Biochemist: The target is a proteasome beta subunit from Dolichocephalovirinae: MTTIVFKDGLVVADRLITERGARLGYKTKIVKKGGAIATGAGSSIVCRQFTDWFLGGMKGAPPAMKTDPHPNAPSSECVIYFAKDRFVTFDAAGVSEIYADHHTLGSGAPFARGALAAGADPIRAVEIAIQFDLYSGGEIDVLSLN

The starting design is a 91-residue minibinder: QSPRELLEDAVMYLPLAYYLALKANPGSPALRRVWELFNSEDDDVGDKEPEEAESIYDEASELFRLVLTGRAPSPEATASQLLSLWRRAKQ

Backbone model:
Amino acid sequence: MTTIVFKDGLVVADRLITERGARLGYKTKIVKKGGAIATGAGSSIVCRQFTDWFLGGMKGAPPAMKTDPHPNAPSSECVIYFAKDRFVTFDAAGVSEIYADHHTLGSGAPFARGALAAGADPIRAVEIAIQFDLYSGGEIDVLSLN
Amino acid sequence: QSPRELLEDAVMYLPLAYYLALKANPGSPALRRVWELFNSEDDDVGDKEPEEAESIYDEASELFRLVLTGRAPSPEATASQLLSLWRRAKQ
Repeated sequence: MTTIVFKDGLVVADRLITERGARLGYKTKIVKKGGAIATGAGSSIVCRQFTDWFLGGMKGAPPAMKTDPHPNAPSSECVIYFAKDRFVTFDAAGVSEIYADHHTLGSGAPFARGALAAGADPIRAVEIAIQFDLYSGGEIDVLSLN
Repeated sequence: QSPRELLEDAVMYLPLAYYLALKANPGSPALRRVWELFNSEDDDVGDKEPEEAESIYDEASELFRLVLTGRAPSPEATASQLLSLWRRAKQ
């Protein structure tokens, strides 16, 4: 599971990988190419395929965000942040361009959103989310659009 | 944002626009030719003056938005514009 926070041109992420409630390890979840930053939440396999696709020059189709059409089947959400006020989301419903200067993603997103609303900067918001979300943790990675 | 970073972002918008355009028009020979080009070339960018880099970026992102919102030109015109922007970004 995952906590990602975008604000003030920064993308901040935890590193924890879990499977069926077990800690599996740690990994970088945010990647940069050119002036853009990509990440995802949901399936670790889909998120890795997405960031690999992004870093490889986006050749061919991106990975499917949901492969099982069953309503209860899991899905992923992936994002490319292009500018401080603009990002492109990939989810089961398709591709959307969003104009906003902040965003939270993953299982820890509600905790991080609350922290941002209380005045936390994006790094502190991820630190707070790690304190409360059982599925977020590890060291914190930071990338800047600048 | 540096001219190089603008061009690198432009060449990311072009494959996105292509993906969406081909998904909407899967039988288009023109779009398939551009897909073959994108898959066969690296995405290294050329050197551009700041104004030209910004122009390429603005045109690429706008084409993406037109495709995304269903307001793109014909598949043939879209393919031509994708190819033109790609070549400009890499020269």

Where do they meet?

Structural biologist: The binder's helix 1 runs across target loop residues G34, G35, M58, A61 and P62, and the aromatics W53, F54, F82 and F90. Its helix 3 faces target strand residues, including R86, V88, V95, E97 and Y99. All structures and effects here come from comparing computed models, and none is measured.

Biochemist: The parent is always the best design so far. What happens when the binder takes E8D and R65V?

Structural biologist: E8 rests against target G34, and R65 hydrogen-bonds to target Y99. The pair is predicted to diminish binding sharply, leaving no reliable bound arrangement. Valine cannot make arginine's hydrogen bond and aspartate shortens the reach at 8, so either could be responsible.

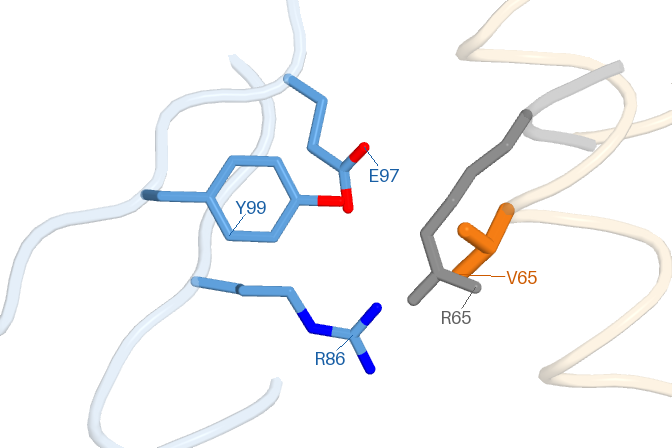
R65V near target R86, E97 and Y99, with the old side chain gray, the new one orange and target residues blue. In every panel, a dashed line is a polar contact in that particular model; the text counts only contacts that most of the models share.

Biochemist: And D9N with Y13R?

Structural biologist: D9 hydrogen-bonds to the backbone of target G35, while Y13 lies on target F82 and hydrogen-bonds to R86. Predicted binding is essentially unchanged. N9 bonds to the target backbone at G34 and F82. R13 forms a salt bridge with target E97 but sits near the likewise positive R86, and binder M12 and L16 lose some packing. Gains and losses may cancel, and the parent stays.

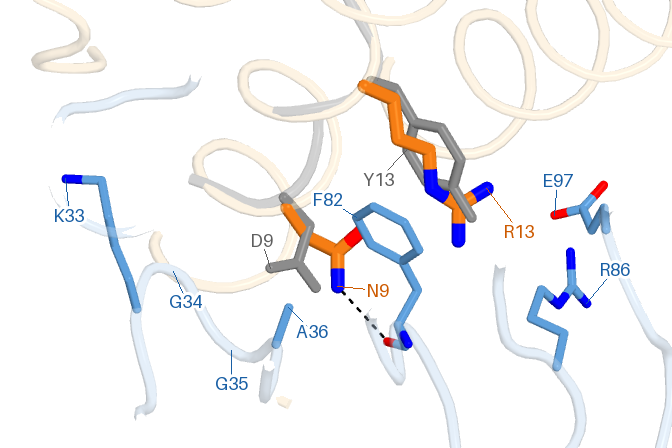
D9N and Y13R beside target G34, G35, F82, R86 and E97.

Biochemist: What about F38W and E41R?

Structural biologist: F38 only grazes target K59, to which E41's backbone hydrogen-bonds. This mutant leaves predicted binding about level, so it is not kept. W38 finds no lasting contact, while R41 retains the backbone bond and adds one to target G57. A bond made through the backbone plausibly tolerates a charge reversal.

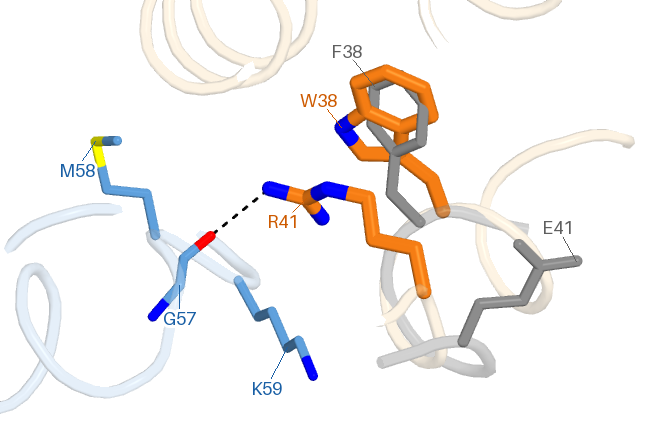
F38W and E41R near target G57, M58 and K59.

Biochemist: Suppose we combine E8S and M12W.

Structural biologist: E8 touches target G34, and M12 nestles among target K33, A36, F54, M58 and F82. Binding is predicted to diminish greatly, and the model cannot place the binder with confidence. A rigid tryptophan may not fit where flexible methionine does, though serine could contribute.

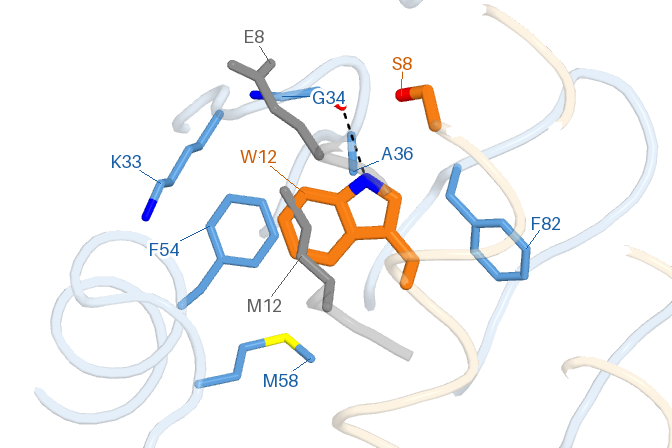
E8S and M12W among target K33, G34, A36, F54, M58 and F82.

Biochemist: How do D43K and F64N fare?

Structural biologist: Loop residue D43 forms a salt bridge with target K33, and F64 in helix 3 lies against target V88 and E97. Together the substitutions are predicted to diminish binding severely, with no dependable complex. Lysine would face a like charge and asparagine would give up hydrophobic surface, and both could hurt.

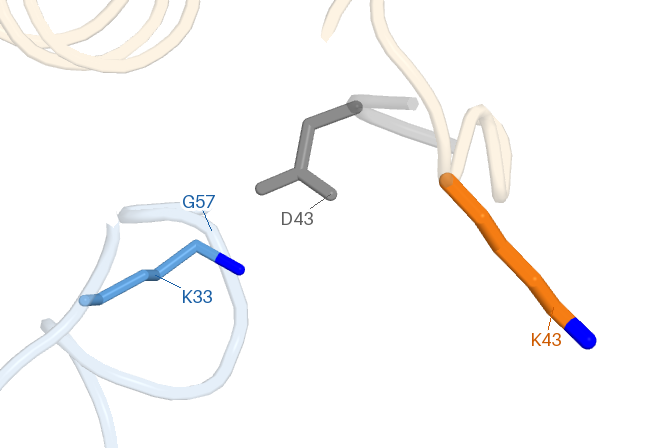
D43K near target K33 and G57, with the mutant overlaid on the parent's pose.

Biochemist: And Y19I with F64R?

Structural biologist: Y19 covers target A61 and P62, and F64 covers target V88. Predicted binding is greatly diminished, and the binder's placement becomes uncertain. Losing either flat ring might explain it, especially as arginine brings charge to a hydrophobic contact.

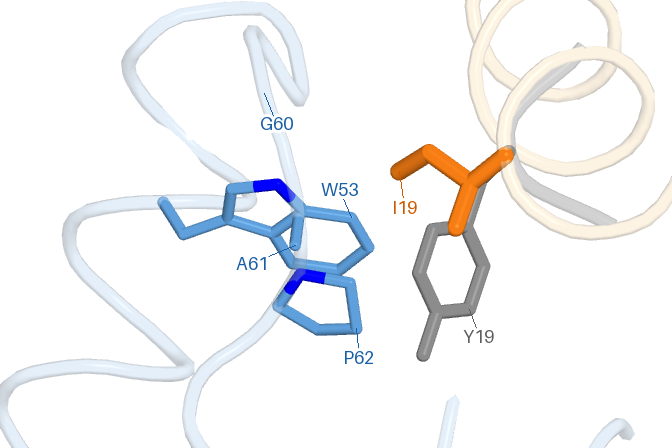
Y19I near target W53, G60, A61 and P62, superimposed on the parent's pose.

Biochemist: What do D9E and Y13F do?

Structural biologist: D9 sits at target G35, and Y13 meets target F82 and R86. The pair is predicted to boost binding and becomes the parent. The longer E9 lies against target F82 and hydrogen-bonds to the backbone of A83. F13 packs against both F82 and R86, and binder S61 now hydrogen-bonds to that arginine. Extra reach and a change of partner for R86 may both help.

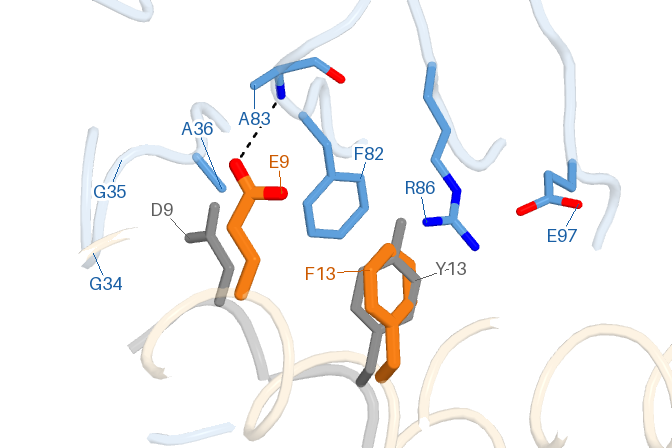
D9E and Y13F with target G35, F82, A83 and R86.

Biochemist: From that parent, what about E9D and F64W?

Structural biologist: E9 reaches target F82 and A83, and F64 contacts target V88 and E97. A steep drop in binding is predicted, with no convincing docked structure. The starting design docks with aspartate at 9, so I suspect tryptophan's bulk, although it is not tested alone.

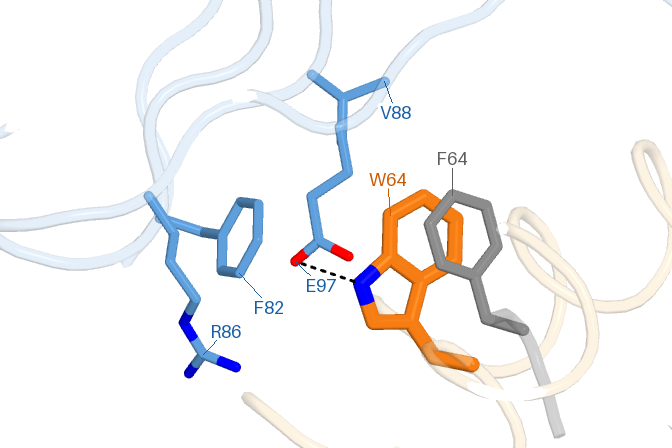
F64W beside target F82, R86, V88 and E97.

Biochemist: And F13Y with F38M?

Structural biologist: F13 rests on target F82 and R86, while F38 is peripheral. This mutant is predicted to diminish binding. Y13 hydrogen-bonds to R86 again, but the bonds from binder S61 to R86 and from binder E9 to target A83 disappear. The hydroxyl may compete with S61. M38 makes no lasting contact, yet I cannot exclude it.

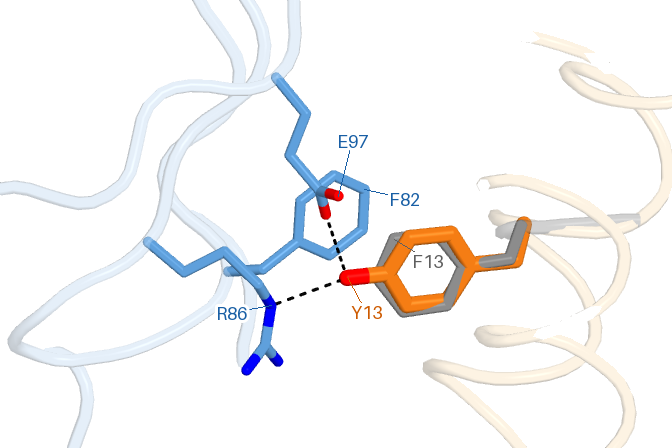
F13Y next to target F82, R86 and E97.

Biochemist: What does E9N do alone?

Structural biologist: E9 holds target F82 and the A83 backbone. Asparagine is predicted to diminish binding. It hydrogen-bonds to the target backbone at G35, A36 and F82, but binder R65 loses its links to target E97 and Y99. The shorter side chain may settle the binder differently, so new local bonds come at a distant cost.

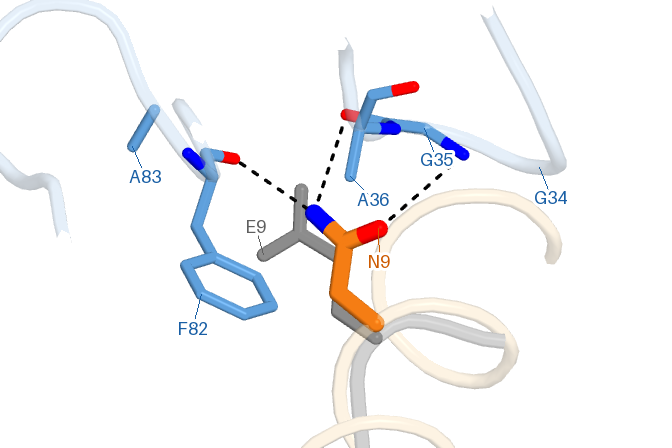
E9N among target G34, G35, A36, F82 and A83.

Biochemist: How about L6Y and Y19V?

Structural biologist: L6 has no regular target contact, and Y19 lies over target A61 and P62. The substitutions are predicted to diminish binding drastically, and no trustworthy complex emerges. Valine probably covers that loop poorly and is unfavorable in helices, though Y6 could disturb the binder itself.

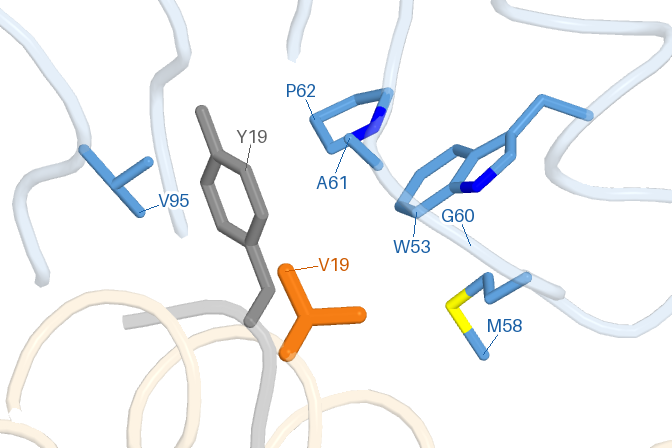
Y19V near target G60, A61, P62 and V95.

Biochemist: And E9W with L20H?

Structural biologist: E9 bonds to the backbone of target A83, and L20 touches target V95. Predicted binding falls a long way, with the bound position unresolved. Tryptophan cannot accept a hydrogen bond as glutamate does, and histidine is a more polar neighbor for valine. Either might be the cause.

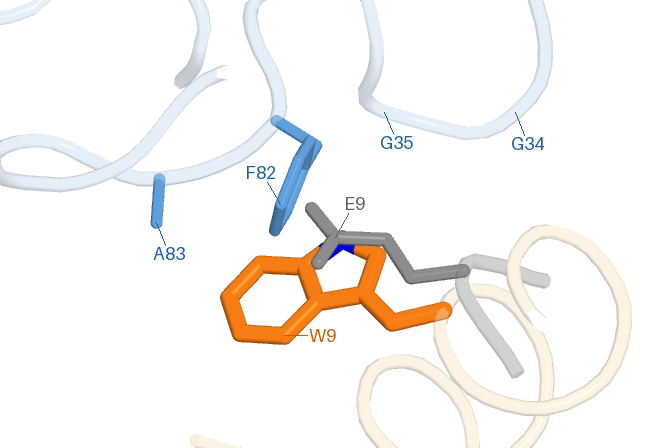
E9W near target G34, G35, F82 and A83.

Biochemist: What happens with S80A and L82I?

Structural biologist: Both positions lie in the binder's helix 4, without steady target contact. The mutant is predicted to boost binding and is carried forward. Neither new residue engages the target, and binder E41 loses its bond to target K59, so contacts do not explain the gain. Alanine's preference for helices or altered internal packing might.

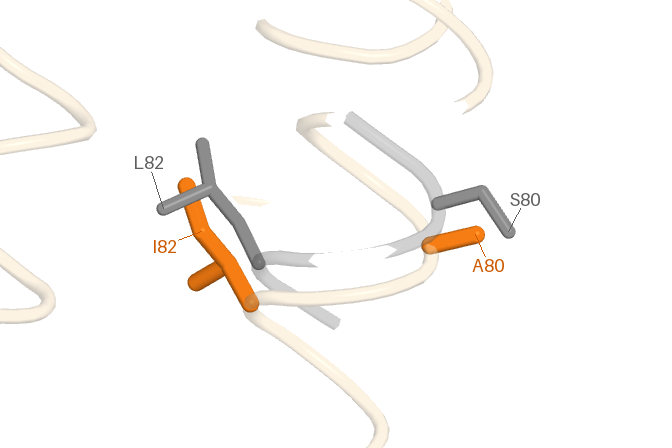
S80A and L82I, with no target residue close enough to draw.

Biochemist: And L16K with F64W on that parent?

Structural biologist: L16 sits among target W53, M58 and F90, and F64 meets target V88 and E97. Binding is predicted to diminish markedly, with no credible docking. Lysine would put charge into a hydrophobic patch, but F64W also appears in an earlier mutant that fails to dock, so the blame is unclear.

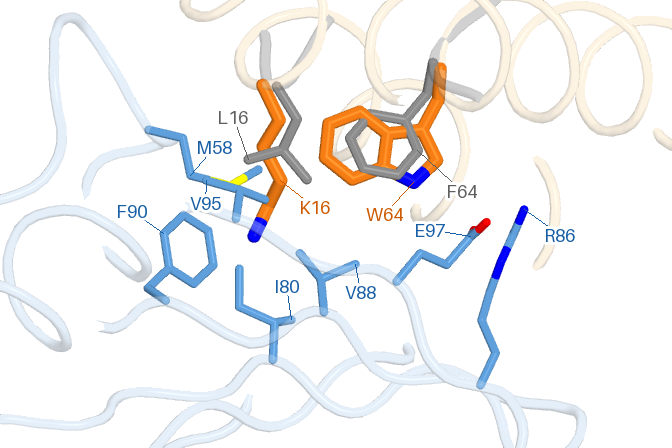
L16K and F64W near target M58, V88, F90 and E97, overlaid on the parent's pose.

Biochemist: What about Y19W alone?

Structural biologist: Y19 lies against target A61 and P62. The larger ring is predicted to diminish binding. W19 keeps both contacts and adds target V95, so the contacts alone do not account for the loss. Tyrosine may simply match this surface's shape better.

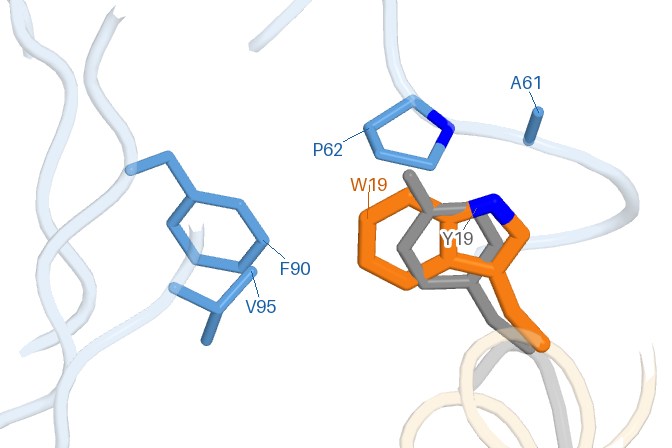
Y19W with target A61, P62, F90 and V95.

Biochemist: And F13I with L16E?

Structural biologist: F13 touches target F82 and R86, and L16 touches target W53, M58 and F90. This combination is predicted to diminish binding heavily, leaving the complex ill-defined. Burying glutamate is probably costly, and isoleucine lacks the ring that lies against R86, but their effects cannot be separated.

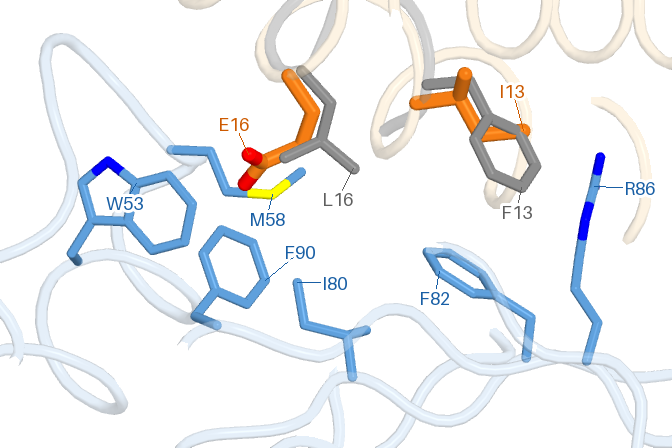
F13I and L16E near target W53, M58, F82, R86 and F90, superimposed on the parent's pose.

Biochemist: What does P15M do?

Structural biologist: P15, within helix 1, touches target M58. Methionine is predicted to boost binding, and it is kept. M15 packs against target M58 and K59, while binder E5 and Y57 gain contacts with target G35 and K84, respectively. The longer side chain likely helps, and replacing proline restores a backbone NH that could steady the helix.

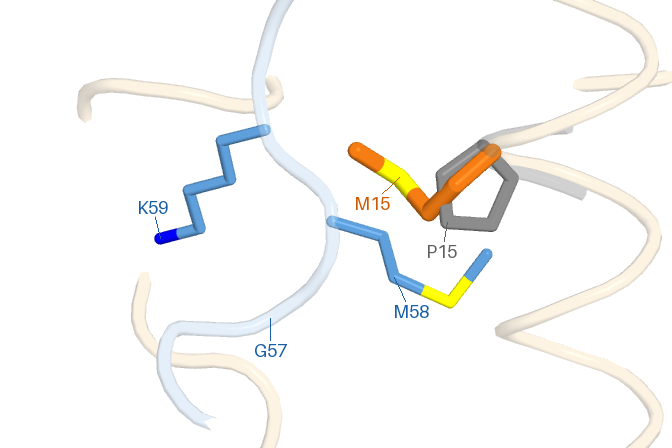
P15M beside target G57, M58 and K59.

Biochemist: Which design is best overall?

Structural biologist: The one carrying D9E, Y13F, P15M, S80A and L82I, which together are predicted to boost binding greatly over the start: QSPRELLEEAVMFLMLAYYLALKANPGSPALRRVWELFNSEDDDVGDKEPEEAESIYDEASELFRLVLTGRAPSPEATAAQILSLWRRAKQ

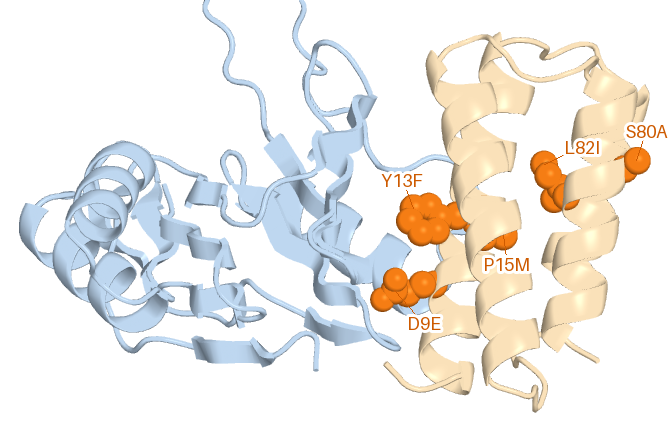
The final complex, with the target pale blue, the binder pale orange and side chains that differ from the start as orange spheres.

Biochemist: So what does this target want from a binder?

Structural biologist: The predictions favor a hydrophobic face on helix 1, with M12, F13, M15 and L16 covering target F54, M58, F82 and F90. Binder Y19 suits target A61 and P62, while L20, F64 and L68 cover target V88 and V95. Around these, the models favor polar partners: binder E9 for the target A83 backbone, D43 for K33, E54 for K84, Y57 and S61 for R86, and R65 for E97 and Y99.

Single substitutions support glutamate over asparagine at binder position 9, methionine over proline at 15, and tyrosine over tryptophan at 19. The other warnings come from pairs and are less certain: avoid charge at 16, tryptophan at 9, 12 or 64, polar residues at 20 or 64, small branched residues at 13, 19 or 65, and a positive charge facing target K33.